# Fitting a nanobody to an acyl carrier protein

The target is an acyl carrier protein from Streptomyces, one of a family of small proteins that hold growing chains during fatty acid and polyketide synthesis. The site brings together the start of its first helix, the end of a middle helix with the following loop, and the last helix with its tail.

Target sequence: MSEAYDVVAEILTGKFQVPAEQVTPEATLGALELDSLALVEFDLTLQERIGVRFGSDAVTAGTTLAEAADGINTKLAAVDAATSAP

Starting nanobody: QVQLQESGGGLVQAGGSLRLSCAASGTILRFNPVGWYRQAPGKQREWVAGISRSGGTNYADFVKGRFTISRDNAKNTVFLQMNSLKPEDTAVYYCNRIGIDEDVTPGPWGKGTQVTVSS

Folding the sequences together gives this model.
């Protein structure tokens, strides 16, 4: 699993108190019972911890944890590309 | 909460050296490119140097060859070695995550560390 997935899992099990056995790549945020307020809080926590938020690709109840991790990795790769240019 | 702690500044004569440190808590710096920035009185904050997630470095033209950015991910810390300092390098120096848009953003700014280069 990616480092991004590990951060997602850590936030969910820690701050959101999601039982670790429910945290799987195929689980959706809705299945883990994160409502709209919790999704905003999740996004803000992600921004604090690693500087990435979902922004225009808003997280929804149907988003799987694997999809969230993939989205984070895509954004981090874009930042690396930008840093390589003057 | 996210906190960035810049240190290592001071008063130095032209031609001298300083090593700045940027220690972070509440954020994991290894996930982001990190930049050093500086701001002189009455001027806008400007980018000085950056280090990518993979360790690649990039420098503003005005500091190439004199400054070296590095990181120690185990200590969650980024450094700026400044050599051959000039009076025009006088500024408050800040570190932060490098942002590119609304989705990948810098963290809050720290207090910075004052660098003063006398002629």

Every structure and binding effect described here is computed rather than measured. Residues are numbered sequentially along each chain, with no antibody numbering scheme. Each variant is built from the best design so far, the incumbent, and compared with it.

## Along the target's last helix

The first variant changes the binder's Pro33 to Arg in CDR1 and Asp103 to Trp in CDR3; predicted binding is diminished. In the starting design, Pro33 rests on target Val79, while Asp103 pairs backbones with target Arg53 and forms a salt bridge with target Lys75. Tryptophan cannot keep that bridge, but the variant has no reliable model, and either replacement could be responsible.

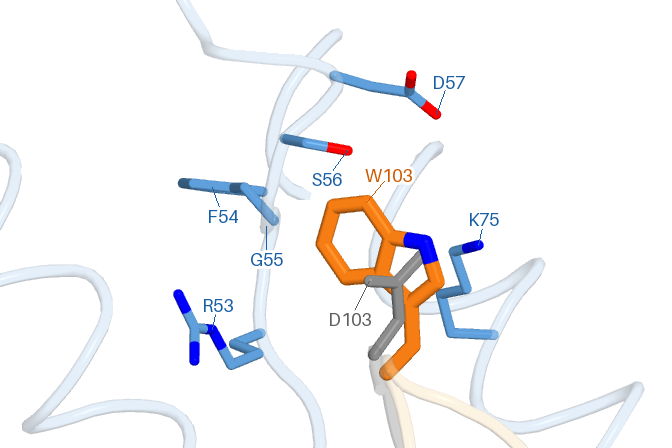
Asp103 to Trp near target Arg53 and Lys75, with the old side chain gray, the new one orange and target residues blue. Each close-up shows one of several predicted models, with close polar atoms joined by dashes; a bond that most other predictions lack is treated as absent in the text.

The variant with Ile28 to Asp and Pro33 to Arg, both in CDR1, is predicted to bind more tightly than the incumbent, and takes its place. Position 28 keeps its backbone hydrogen bond with target Arg49, position 33 still lies against target Val79, and binder Arg53 loses a backbone hydrogen bond to target Asp80. These contacts do not explain the gain, though both new charges may suit their oppositely charged surroundings.

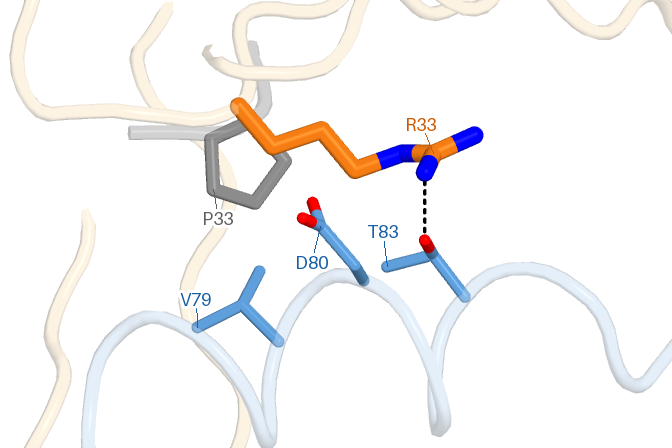
Pro33 to Arg beside target Val79, Asp80 and Thr83.

It seems from the prediction that Ser52 to Arg, in CDR2, makes binding far stronger, so it is carried forward. Serine only grazes target Asp80, whereas arginine lies against it and hydrogen-bonds to its backbone. The backbones of binder Arg53 and Ser54 also gain bonds to Asp80, and binder Phe31 picks up target Ala4. The long, positive side chain probably helps seat the whole loop against this acidic spot.

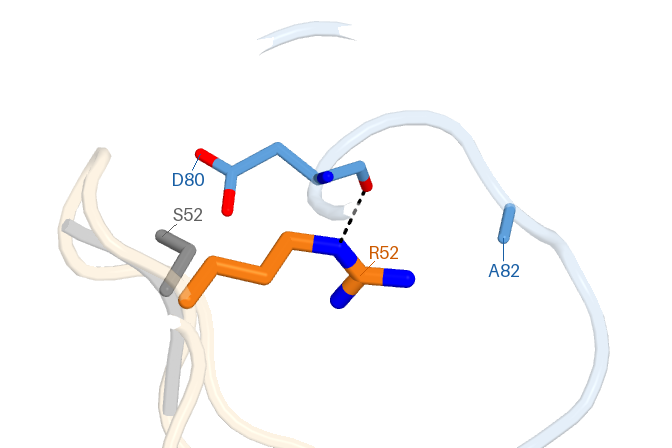
Ser52 to Arg beside target Asp80 and Ala82.

Arg97 to Gly with Val104 to Ile, both in CDR3, is a large predicted loss for binding. The incumbent's Arg97 hydrogen-bonds to the backbone of target Gln47 and Glu48, and its Val104 sits against target Lys75 and Val79. The variant cannot be placed with confidence. Glycine removes the side chain that makes those bonds, and isoleucine may crowd the helix.

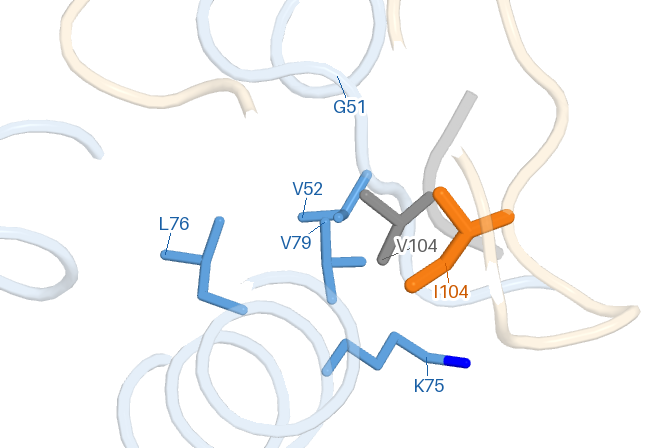
Val104 to Ile near target Lys75, Leu76 and Val79.

For Arg52 to His with Arg53 to His in CDR2, the computed call is far worse. Both binder arginines engage target Asp80 in the incumbent, and Arg53 also reaches target Asn73 and Leu76. No dependable complex emerges, but histidine, shorter and mostly neutral, plausibly lacks the reach and charge for this patch.

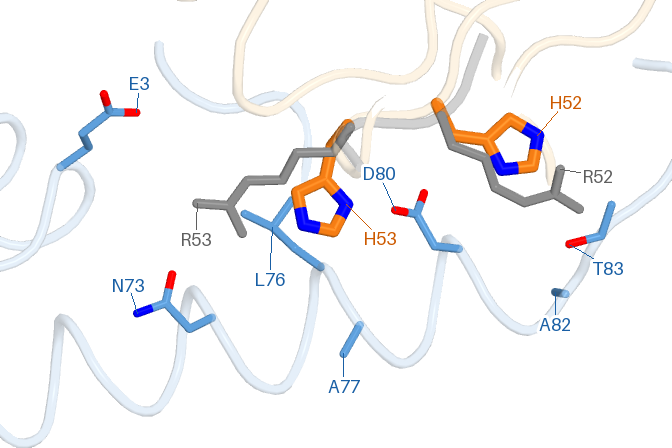
Arg52 to His and Arg53 to His near target Asn73, Leu76 and Asp80.

## CDR1, CDR3 and the surface between the helices

Now, when it comes to Phe31 to Trp in CDR1 with Arg97 to Met in CDR3, predicted binding gets much worse. Binder Phe31 nestles among target Glu3, Ala4, Val7, Ile50 and Leu76, a largely hydrophobic patch where the helices meet. The variant's placement is uncertain. A larger ring may fit poorly, and methionine cannot donate arginine's hydrogen bonds to the target backbone.

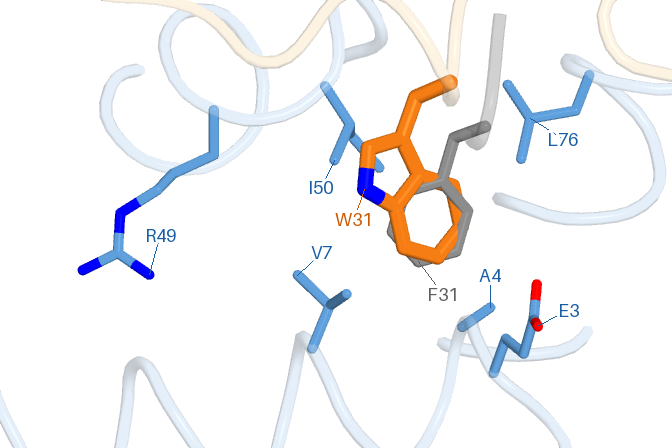
Phe31 to Trp among target Glu3, Ala4, Val7, Ile50 and Leu76.

The next variant changes Arg52 to Thr in CDR2, plus Ile100 to Asp and Glu102 to Tyr in CDR3; predicted binding is sharply diminished. Beforehand, Arg52 holds target Asp80, Ile100 covers target Ala78 and Val79, and Glu102 only skims target Arg53. There is no trustworthy model afterward, but shortening residue 52 and putting a charge against nonpolar side chains are both plausible costs.

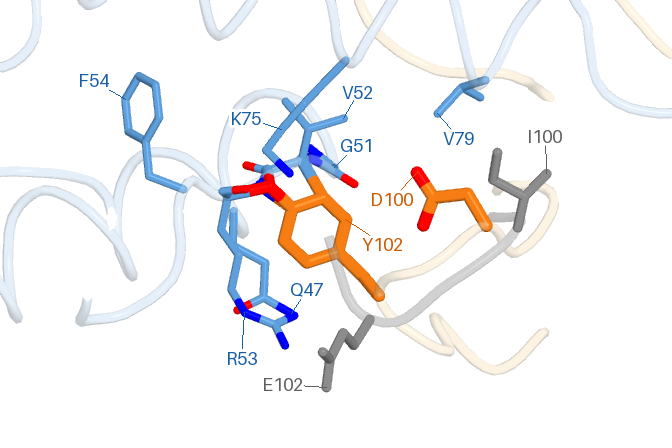
Ile100 to Asp and Glu102 to Tyr near target Arg53, Lys75 and Val79.

The binder's Phe31 to Pro variant is predicted to bind far less tightly than the incumbent. It finds no convincing position on the target. Proline cannot span the patch from target Val7 to Leu76 as the aromatic ring does, and it may also distort the CDR1 backbone.

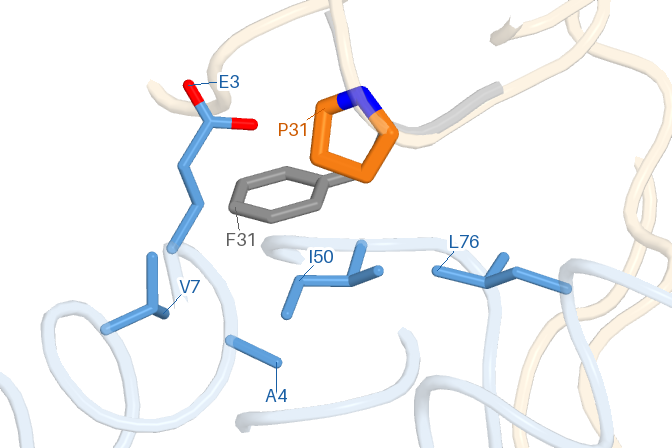
Phe31 to Pro, laid onto the earlier design's pose, near target Val7, Ile50 and Leu76.

It seems that Phe31 to Gln also binds far less strongly in the prediction, again without a settled placement. Glutamine is flexible and imposes none of proline's backbone restrictions, but it is polar. Taken together, these single replacements suggest that the shared problem is losing the ring's hydrophobic contact with target Val7, Ile50 and Leu76.

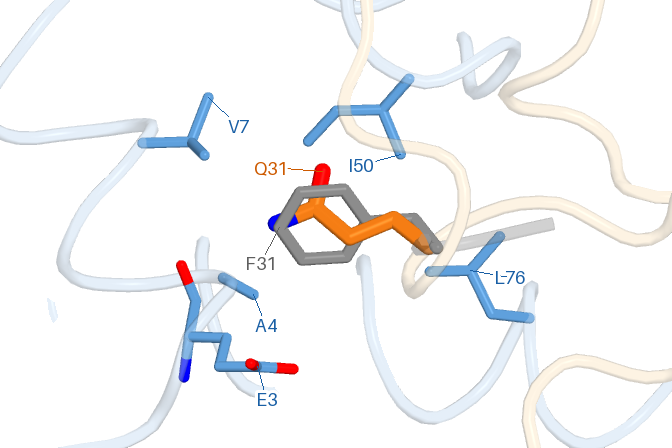
Phe31 to Gln, laid onto the earlier design's pose, near target Val7, Ile50 and Leu76.

## The target's tail and middle loop

Gly99 to Lys in CDR3 is a predicted gain for binding, and joins the incumbent. Glycine brushes target Pro86, and lysine makes equally little of target Ala85. Elsewhere, binder Asn32 gains a hydrogen bond to the backbone of target Gly51, and binder Arg33 trades its packing against Val79 for bonds to the backbone of target Asp80 and Ala85. Binder Trp47 and Arg53 lose contacts with target Ala85 and Asn73, respectively. The benefit looks indirect, perhaps arising from a change in loop shape.

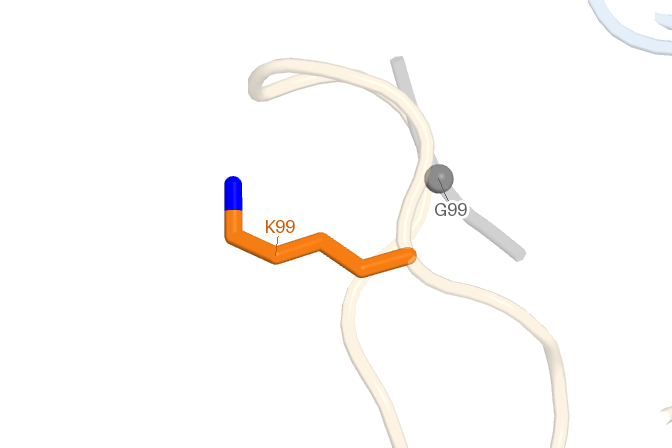
Gly99 to Lys, with no target residue close enough to be drawn.

For Asn32 to Phe in CDR1 with Ile98 to Leu in CDR3, the computed call is far worse. Binder Asn32 hydrogen-bonds to the backbone of target Ile50 and Gly51, while Ile98 leans on target Pro86. The new contacts cannot be read reliably. Phenylalanine's side chain offers that backbone no hydrogen-bond partner, a likely cost, though leucine may contribute too.

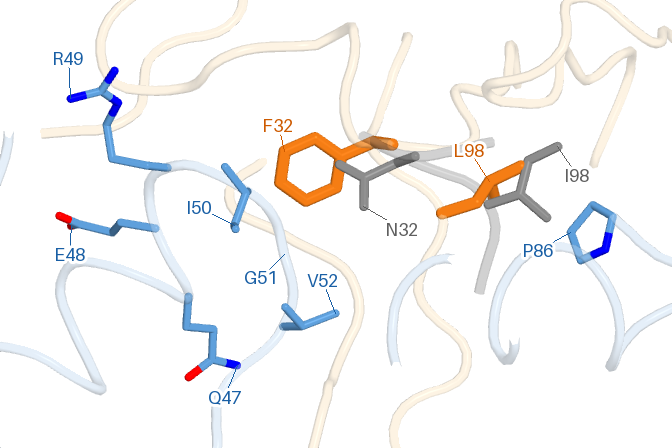
Asn32 to Phe and Ile98 to Leu near target Ile50, Gly51 and Pro86.

Now, with Arg33 to Ser in CDR1 and Asp103 to Glu in CDR3, predicted binding gets much worse. By this stage, binder Arg33 bonds to the target backbone at Val79, Asp80, Ala82, Ala85 and Pro86, and Asp103 still pairs with target Lys75. The variant yields no firm model. Glutamate keeps the charge at a longer reach, while serine is probably too short to gather the helix end and tail together.

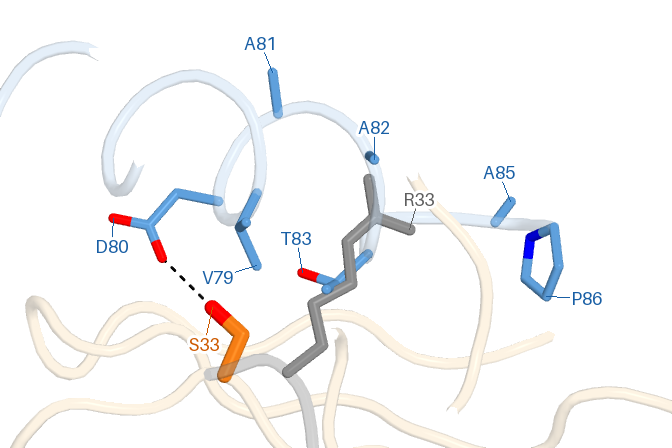
Arg33 to Ser near target Val79, Asp80, Ala82, Ala85 and Pro86.

## Around target Val79 and Asp80

This variant changes Arg53 to Phe in CDR2 and Val104 to Leu in CDR3; predicted binding is greatly diminished. The incumbent's Arg53 lies across target Leu76 and Asp80, and its Val104 meets target Val79. With no secure placement to inspect, the reasons are tentative: phenylalanine removes a positive charge beside an acid, and leucine may fit the helix less well.

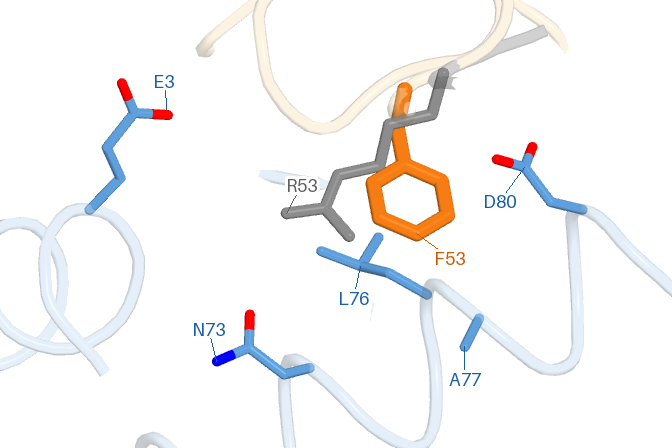
Binder Arg53 to Phe near target Asn73, Leu76 and Asp80.

The CDR2 variant with Arg52 to Asn and Ser54 to Arg is expected to bind far less tightly than the incumbent. Both original residues hydrogen-bond with target Asp80, and the altered loop cannot be confidently positioned. Moving the arginine along the loop preserves net charge, so geometry appears to matter here as well.

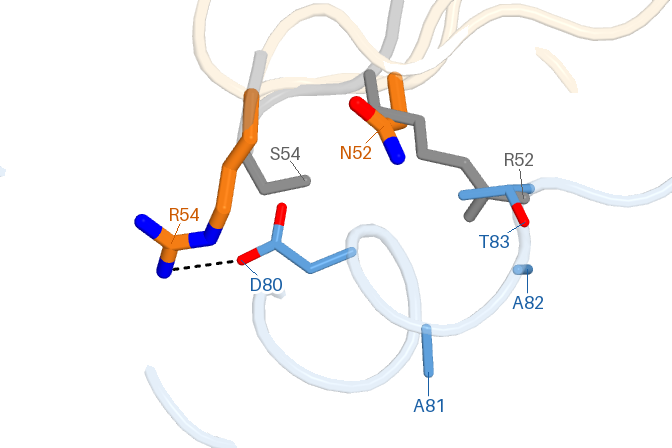
Arg52 to Asn and Ser54 to Arg near target Asp80 through Thr83.

It seems that Ser54 to Gln in CDR2, with Ile100 to Val and Asp103 to Trp in CDR3, gives stronger predicted binding, and all three are carried forward. Trp103 gives up the salt bridge with target Lys75 but keeps the backbone pairing with target Arg53 and covers target Ala78 and Val79. Val100 stays against Val79.

In CDR2, Gln54 loses serine's hydrogen bonds to target Asp80. Binder Arg52 and Arg53 also lose bonds there, although Arg53 gains a salt bridge with Asp80 and binder Asn58 meets target Pro86. Broader nonpolar contact may outweigh the losses, but no single replacement can take the credit. Arg33 and Trp103 together fared worse in the starting design, so context appears to matter.

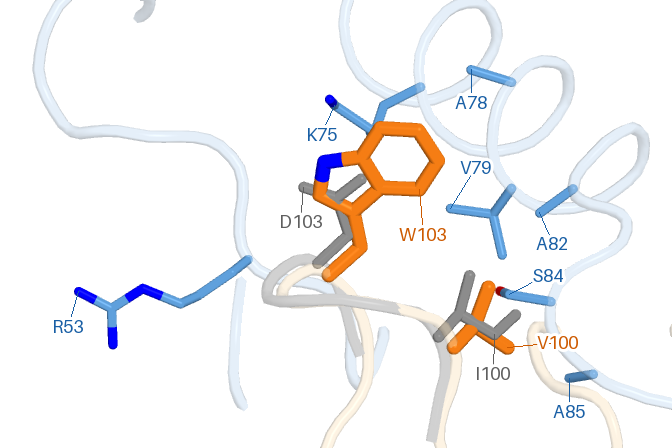
Asp103 to Trp and Ile100 to Val near target Arg53, Lys75, Ala78 and Val79.

Combining Phe31 to Trp and Arg33 to Asn in CDR1 with Ile98 to Val in CDR3 is a large predicted loss for binding. Trp31 occupies the same patch as phenylalanine but misses target Ala4. Of arginine's bonds to the target backbone, Asn33 keeps only the link to Val79, and the binder's Asp28 loses a salt bridge it has acquired with target Arg49. Val98 now meets target Ser84 and binder Arg52 gains bonds to the target backbone, apparently too little to compensate. The thinner network at position 33 is a plausible cause, though it is not isolated.

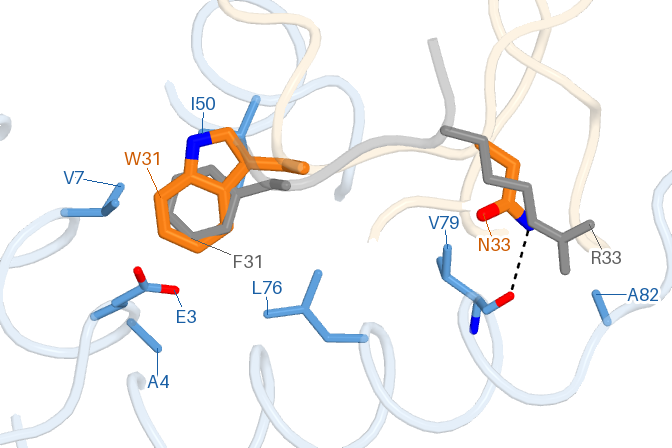
Phe31 to Trp and Arg33 to Asn near target Val7, Ile50, Leu76 and Val79.

## The whole interface

The best design carries Ile28 to Asp, Pro33 to Arg, Ser52 to Arg, Ser54 to Gln, Gly99 to Lys, Ile100 to Val and Asp103 to Trp. It is predicted to bind far better than the start, with a confidently modelled interface.

Final nanobody: QVQLQESGGGLVQAGGSLRLSCAASGTDLRFNRVGWYRQAPGKQREWVAGIRRQGGTNYADFVKGRFTISRDNAKNTVFLQMNSLKPEDTAVYYCNRIKVDEWVTPGPWGKGTQVTVSS

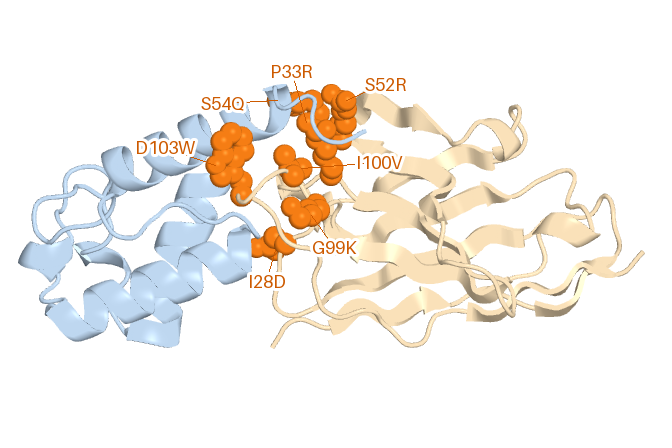
The final complex, with the target pale blue, the binder pale orange and side chains that differ from the start as orange spheres.

The predictions favor a binder with hydrophobic contacts bordered by hydrogen bonds to the target's backbone. Phe31 fills the patch between the helices, while nonpolar residues at 100 and 103 cover the area around target Val79. Asn32 bonds to the start of the middle loop, Arg33 holds the last helix and tail, and Asp28 and binder Arg53 complement target Arg49 and Asp80. Arg52 and Lys99 are the only individually established predicted gains, the first large and the second apparently indirect.

The clearest thing to avoid is trading Phe31 for proline or a polar residue such as glutamine. Combined replacements also argue, less directly, against enlarging that ring, shortening the arginines at 33, 52, 53 and 97, or putting a bulky hydrophobe at 32 or an acid at 100.